# Exploring a minibinder's interface with PqqD

The starting design is a 67-residue minibinder that lays one of its strands alongside a strand of its target, bacterial coenzyme PQQ synthesis protein D (PqqD).

Target sequence: MALFRSPPKKPTQPDRARARREFLALRPARNPRIEWSEIEGKAILQIPRANSWKVKIINVFFPVPEDKKVVLDAIGSHVWTRCDGANRIEDLSRELQREYKLGAREAELSLQQFFKDLGRRGYIGFAVEKKSVGT

Starting binder: GEAFLYFDLDKFKSIEDAEKEVRKLVKKAKELGIDTIYAFFRTKNPERFNRAPVVIPLIKKVIKELN

The two are predicted to dock like this:
């Protein structure tokens, strides 16, 4: 059984509009377990290996290759540094349009691809605040 | 406090399975007094990442129900 109900029909125009609004309202956040640095305007991500405790011991006494490095391009680096759990994707879209002279559609599609690529690998997640019922 | 919840999208077979996992994790976060939840997703199949937008509303729903 699929995780979600199979779509028996193609999504309608209102369904796509709702999905777009929900995407733009997301607040992306960097995975805190991924160390990174910025060199010459580009973010360089250090992606840990699956069995890092063994690699850590070997690295102390015997040289081994580093964890995987991912180098982001200029636009990706801008977006990555802004993923702080507070900025919405809509805010990032406006920044890309302004800073890189992108059209609105172009900026939005770039962000969709960016978050699909990094999101499915766990490099980027999304903030969900616990709502307080104060009394 | 902050909680970083990691969801393996390859392990959920249905929306009911996803909701069960979310309830377990959110209940634990509530027991620990956590104010903010960050949801991270992982999948070996890029097509399964379409499940992530469904999980986030489930988290919000469960938070409301447990408050």
């Amino acid at each position: 059984m699929a995780l979600f109900r199979s779509p028996p029909k193609k999504p309608t125009q209102p369904d796509r509009a709702r999905a777009r609004r929900e995407f733009l309202a997301l607040r992306p956040a960097r995975n805190p377990r991924i160390e990174w640095s910025e060199i010459e305007g580009k973010a360089i991500l250090q992606i840990p290996r699956a069995n890092s405790w063994k690699v850590k011991i070997i690295n102390v006494f015997f040289p081994v290759p580093e964890d995987k490095k991912v180098v982001l391009d200029a636009i990706g680096s801008h977006v990555w540094t802004r993923c702080d759990g507070a900025n919405r994707i809509e805010d990032l879209s406006r920044e890309l349009q302004r800073e890189y002279k992108l059209g609105a559609r172009e900026a939005e599609l770039s962000l969709q691809q960016f978050f699909k690529d990094l999101g499915r690998r766990g490099y980027i997640g999304f903030a969900v605040e616990k709502k307080s019922v104060g009394t | 406090g902050e909680a970083f919840l990691y969801f393996d999208l390859d392990k959920f077979k249905s929306i009911e399975d996803a909701e069960k996992e979310v309830r377990k994790l959110v209940k634990k976060a509530k027991e620990l007094g956590i104010d903010t939840i960050y949801a991270f997703f992982r999948t070996k199949n890029p097509e399964r990442f379409n499940r992530a937008p469904v999980v986030i509303p489930l988290i919000k729903k469960v938070i409301k129900e447990l408050n």

The binder's Ile37, Ala39, Phe41 and Thr43 form backbone hydrogen bonds with target Val128, Phe126, Gly122 and Arg120, respectively. Its second helix rests Phe49 against a target helix and Arg51 against PqqD's N-terminal stretch. Residues below belong to the binder unless assigned to the target.

All structures and outcomes here come from computation, not from binding measurements. Each variant is built from, and compared with, the best design so far, called the working design.

## 1. What does tryptophan in place of Phe41 do?

Result: Predicted affinity decreases sharply. Phe41 lies against target Phe126, whereas the variant cannot be placed reliably on PqqD. The larger ring may not fit beside the paired strands. Phenylalanine stays.

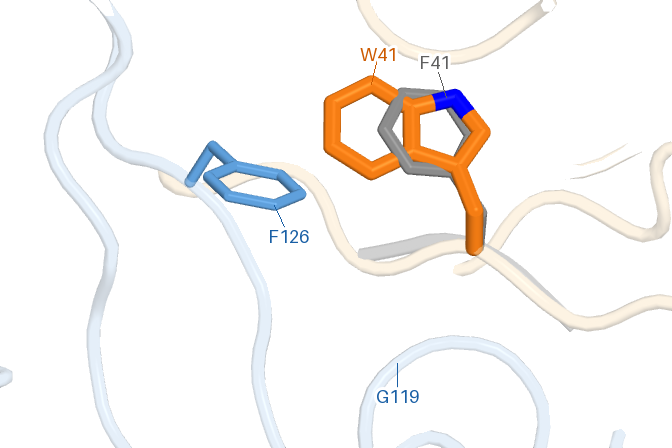
Tryptophan (orange) in place of Phe41 (gray), with target Gly119 and Phe126 in blue. In every panel, a dashed line is a polar contact in that particular model; the text follows the consensus of the predictions, so the two can differ.

## 2. How does leucine in place of Phe12 fare?

Result: The mutation is predicted to improve binding. Phe12 has no stable contact with PqqD, but leucine reaches target Phe4 from the same loop. This hydrophobic contact may outweigh Tyr6's lost packing against target Asn31. Leu12 joins the working design.

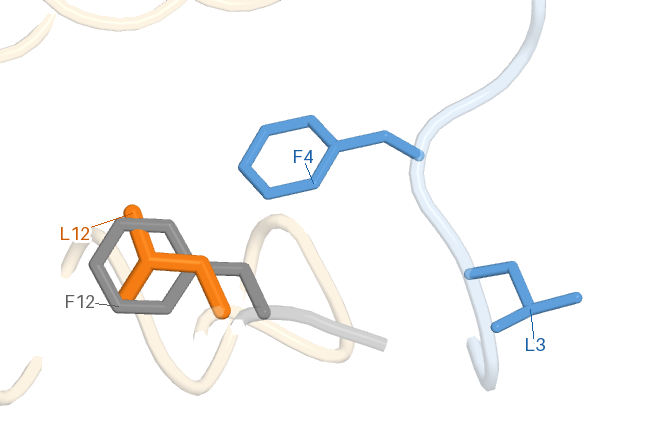
Leucine in place of Phe12, with target Leu3 and Phe4.

## 3. What about tyrosine in place of Arg51?

Result: Predicted affinity is lower, so Arg51 remains. Arginine leans on target Phe4, while tyrosine touches target Leu3 and Phe4 and hydrogen-bonds to their backbone. These richer contacts do not explain the decline.

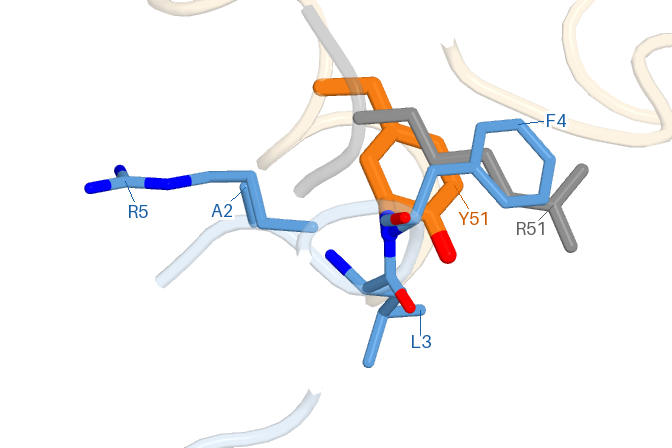
Tyrosine in place of Arg51, with target Ala2 through Arg5.

## 4. What happens with phenylalanine in place of Leu12, tyrosine in place of Arg51 and valine in place of Ile63?

Result: Together they are predicted to impair binding, and none is kept. The binder shifts, positions 12 and 51 let go of target Phe4, and the shorter valine loses Ile63's contact with target Glu129. Lost packing is a plausible cause, though valine's share cannot be separated out.

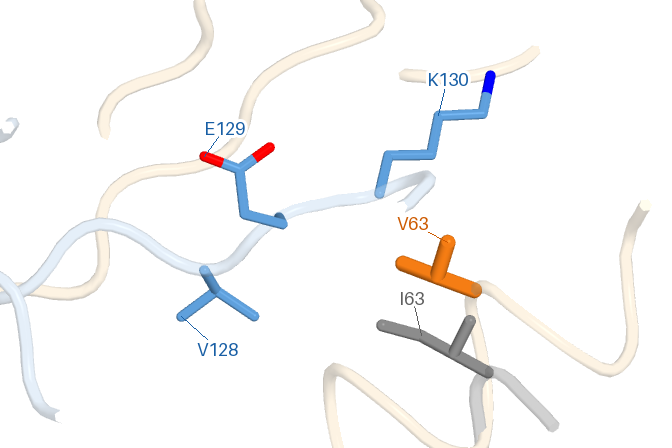
Valine in place of Ile63, with target Val128, Glu129 and Lys130.

## 5. How does proline in place of Asn50 affect things?

Result: Predicted affinity is far lower, and Asn50 stays. Neither residue holds a contact with PqqD, so the cause may lie within the binder. Proline lacks a backbone amide hydrogen and could distort the helix carrying Phe49 and Arg51.

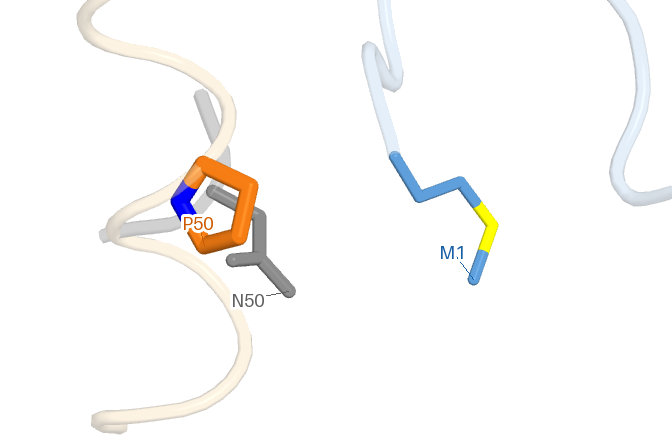
Proline in place of Asn50, with target Met1.

## 6. What does glutamine in place of Asp35 do?

Result: Predicted affinity is essentially unchanged. The loop aspartate only grazes target Glu129, Lys130 and Lys131, and glutamine brushes these and target Ser132 just as lightly. Such loose contact may explain why removing the charge matters little. The working design keeps Asp35.

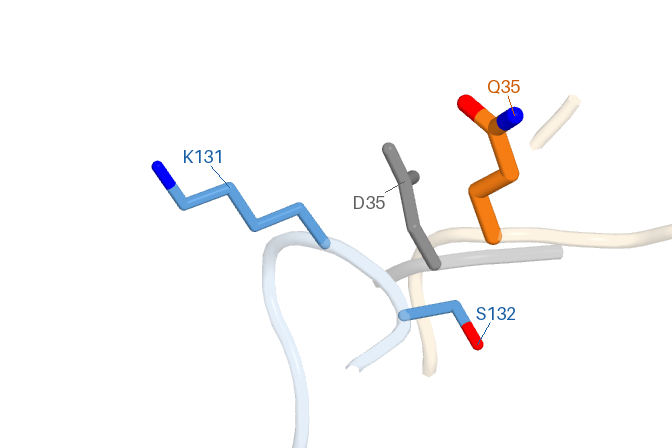
Glutamine in place of Asp35, with target Lys131 and Ser132.

## 7. How about aspartate in place of Arg51?

Result: This charge reversal is predicted to impair binding and is dropped. Aspartate retains the contact with target Phe4, adds target Ala2 and hydrogen-bonds to the backbone of target Leu3, which Arg48 now touches too. However, Thr43 stops packing against target Arg120, a loss the N-terminal contacts may not repay.

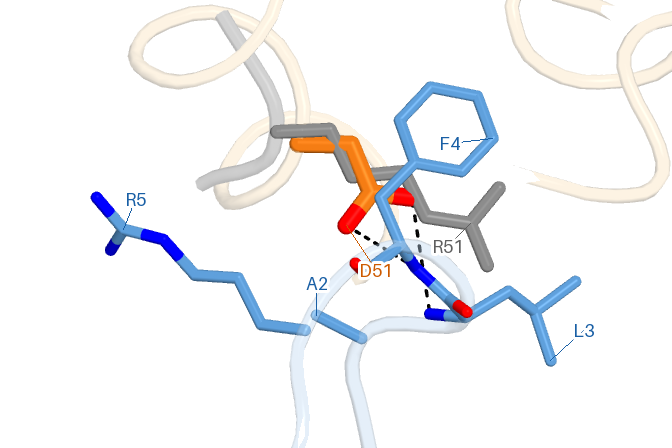
Aspartate in place of Arg51, with target Ala2 through Arg5.

## 8. What follows from methionine in place of Ala39, histidine in place of Phe41 and methionine in place of Pro46?

Result: Predicted affinity decreases steeply, and the working design stands. Ala39 and Phe41 belong to the pairing strand, and Pro46 rests on target Arg120. With all three replaced, no dependable binding arrangement emerges, and no single mutation can be blamed.

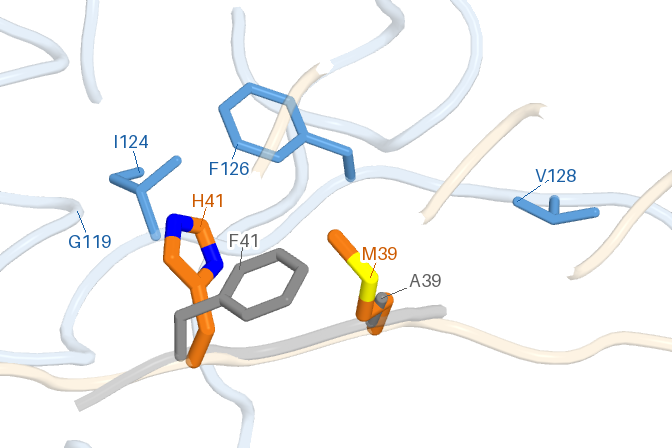
Histidine in place of Phe41 and methionine in place of Ala39, with target Gly119, Ile124, Phe126 and Val128.

## 9. What happens with asparagine in place of Thr36, tryptophan in place of Phe49 and tyrosine in place of Arg51?

Result: Predicted affinity increases, and all three enter the working design. Tryptophan keeps phenylalanine's contacts with target Lys116, Gly119 and Arg120, and its broader ring also reaches target Phe115 and Phe126. Position 36 trades packing on target Lys130 for a hydrogen bond to the backbone of target Lys131, while position 51 moves from target Phe4 to Pro7.

The binder resettles, with Ile37 packing against target Val128. Tyr38 hydrogen-bonds to target Lys130 and meets target Phe126, which Phe41 leaves. This variant alone cannot show which mutation helps.

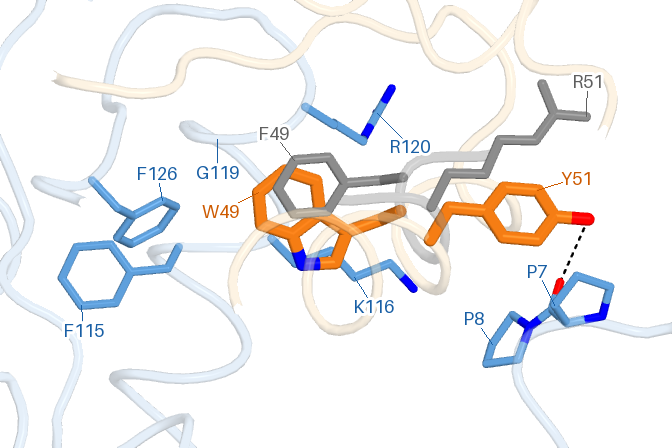
Tryptophan in place of Phe49 and tyrosine in place of Arg51, with target residues including Pro7, Phe115 and Phe126.

## 10. How does methionine in place of Trp49 fare?

Result: It is predicted to impair binding severely, so Trp49 stays. Methionine still touches target Lys116, Gly119 and Arg120 but misses target Phe115 and Phe126. Although Phe41 regains target Phe126, Lys30 loses its salt bridge to target Glu129, and Asp35 releases target Lys131. A slim, flexible side chain seems unable to span the surface that tryptophan covers.

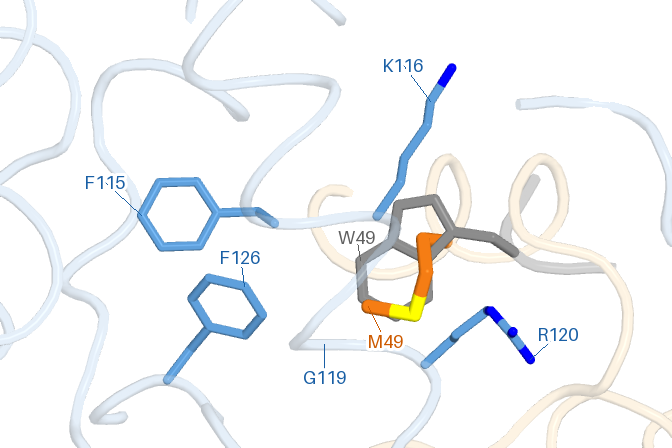
Methionine in place of Trp49, with target Phe115, Lys116, Gly119, Arg120 and Phe126.

## 11. What about asparagine in place of Ser14, arginine in place of Phe41 and tyrosine in place of Trp49?

Result: Predicted affinity is much lower, and nothing carries forward. The variant finds no convincing position on PqqD. Ser14 has no lasting contact in the working design, so suspicion falls on adding charge to the pairing strand or shrinking the ring at 49, though neither is isolated.

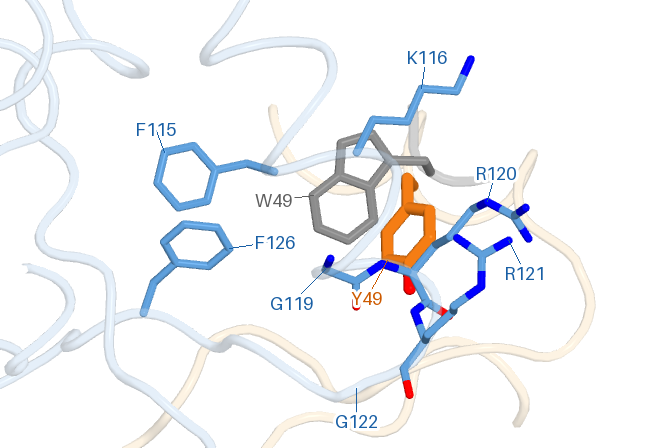
Tyrosine in place of Trp49, overlaid on the working design's pose, with target residues including Phe115, Arg120 and Phe126.

## 12. What comes of phenylalanine in place of Leu12, lysine in place of Asp35 and phenylalanine in place of Trp49?

Result: Predicted affinity decreases greatly, leaving the working design as it is. Phe12 touches target Phe4, which Leu12 by now does not. Lys35 meets target Ser132 but lacks Asp35's backbone bond to target Lys131, and Phe49 falls short of target Phe115 and Phe126.

The binder shifts, gaining some packing elsewhere but breaking the bonds from Lys30 and Ile37 to target Glu129. The losses at 49 echo the methionine variant, although the other mutations may contribute.

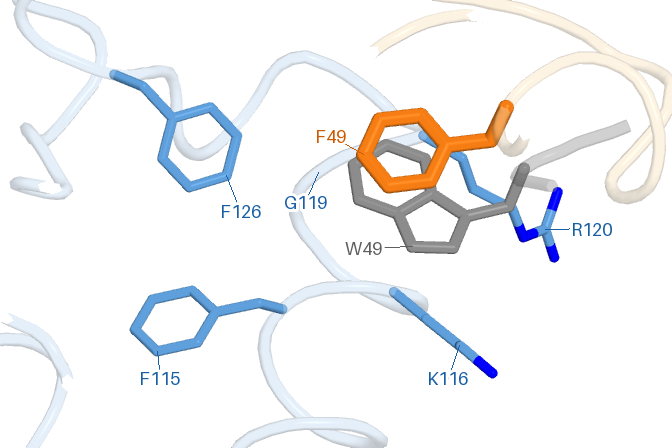
Phenylalanine in place of Trp49, with target Phe115, Lys116, Gly119, Arg120 and Phe126.

## 13. What does phenylalanine in place of Pro53 do?

Result: Predicted affinity is higher, and Phe53 joins the working design. Proline makes no consistent contact, whereas phenylalanine settles against target Phe23 and Leu26 as the binder adjusts its position. Covering this hydrophobic patch probably helps, and removing a proline may also steady the helix.

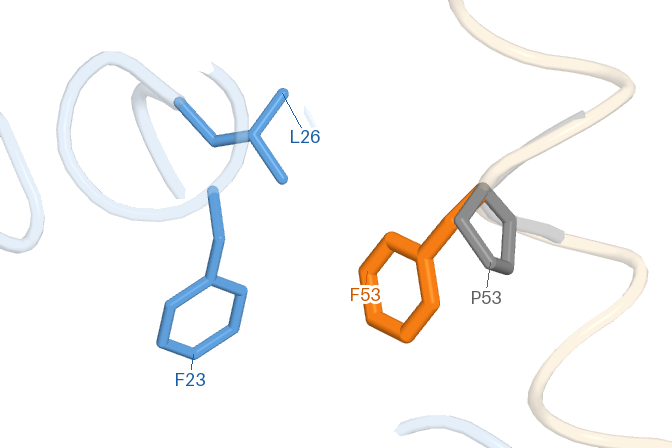
Phenylalanine in place of Pro53, with target Phe23 and Leu26.

## 14. How about valine in place of Ala39?

Result: Predicted binding hardly changes, so Ala39 remains. Both residues form the backbone bond to target Phe126. Valine adds side-chain contact with it, suggesting there is room for a little more bulk but no clear reward.

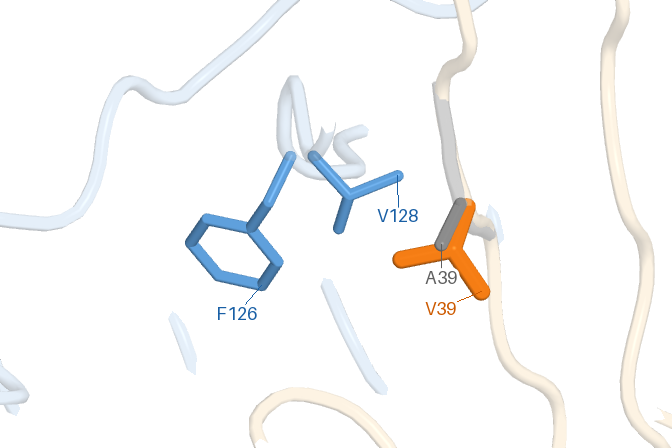
Valine in place of Ala39, with target Phe126 and Val128.

## 15. How does tyrosine in place of Phe40 fare?

Result: Predicted affinity stays about level, and Phe40 is retained. Either ring lies against target Arg30, Asn31, Ile124 and Gly125. Tyrosine adds a hydrogen bond to the backbone of target Arg30, perhaps offset by Tyr38 losing touch with target Phe126.

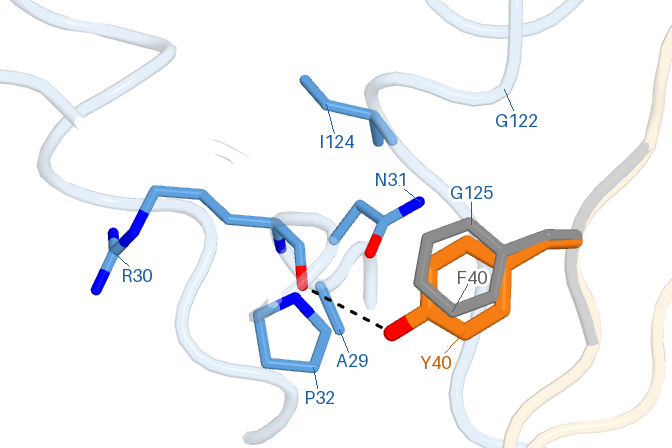
Tyrosine in place of Phe40, with target residues including Arg30, Asn31, Ile124 and Gly125.

## 16. What follows from valine in place of Ile37?

Result: There is little change in predicted affinity. Valine preserves the backbone bonds and packing with target Val128 and Glu129, so either branched side chain appears to suit this strand. Lys30's salt bridge disappears without obvious cost. The working design keeps Ile37.

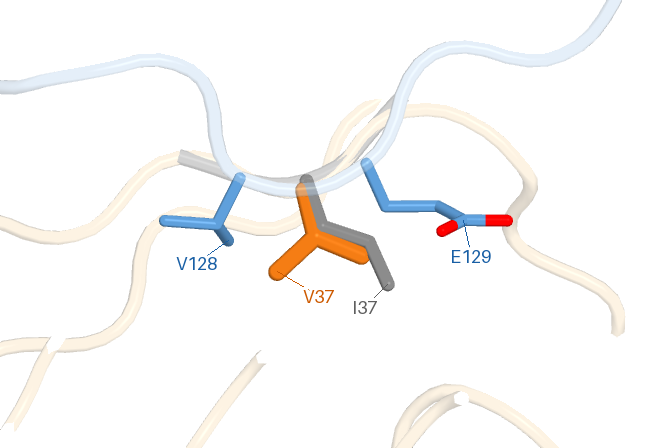
Valine in place of Ile37, with target Val128 and Glu129.

## 17. What happens with threonine in place of Asp35, glutamine in place of Phe41 and asparagine in place of Ile63?

Result: The combination is predicted to impair binding greatly and is set aside. No trustworthy complex emerges. Asp35 only skims PqqD, but Phe41 pairs with target Gly122, and Ile63 rests against target Val128 and Glu129. Making those two hydrophobic positions polar is a plausible cause, though the effects cannot be separated.

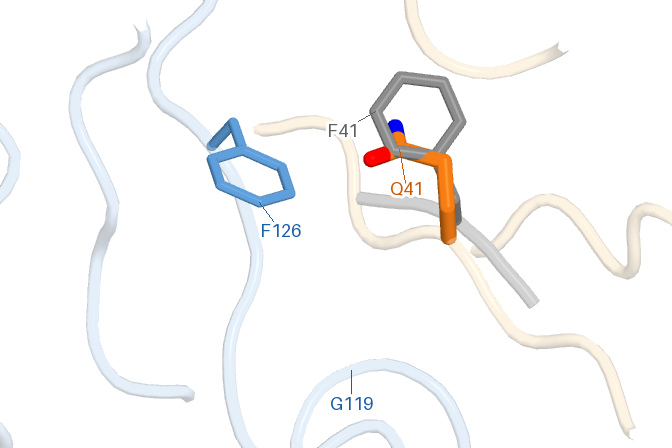
Glutamine in place of Phe41, with target Gly119 and Phe126.

## What PqqD wants from a binder

The best design is variant 13, carrying Leu12, Asn36, Trp49, Tyr51 and Phe53. Its interface is confidently modelled, and its predicted affinity is far higher than the starting design's.

Final binder: GEAFLYFDLDKLKSIEDAEKEVRKLVKKAKELGIDNIYAFFRTKNPERWNYAFVVIPLIKKVIKELN

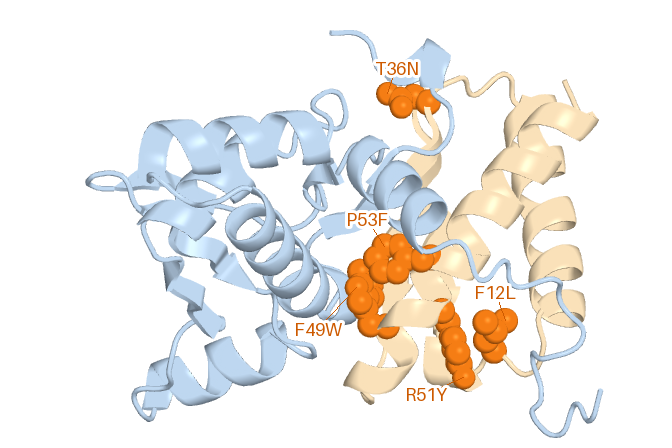
The final complex, with PqqD pale blue, the binder pale orange and side chains that differ from the start as orange spheres.

The predictions favor backbone pairing through positions 37, 39, 41 and 43. Along the strand, they accept isoleucine or valine at 37, alanine or valine at 39, and phenylalanine or tyrosine at 40. They favor keeping Phe41: every variant replacing it loses a reliable fit, although only tryptophan is tested alone.

On the second helix, they favor tryptophan at 49, reaching target Phe115 and Phe126, and phenylalanine at 53, covering target Phe23 and Leu26. Ile56, Ile59 and Ile63 continue that hydrophobic face toward target Val128.

The predictions argue against a smaller side chain at 49 or a proline at 50. They also give little reason to chase extra hydrogen bonds to PqqD's N-terminal stretch, since the mutations at 51 that add them lower predicted affinity.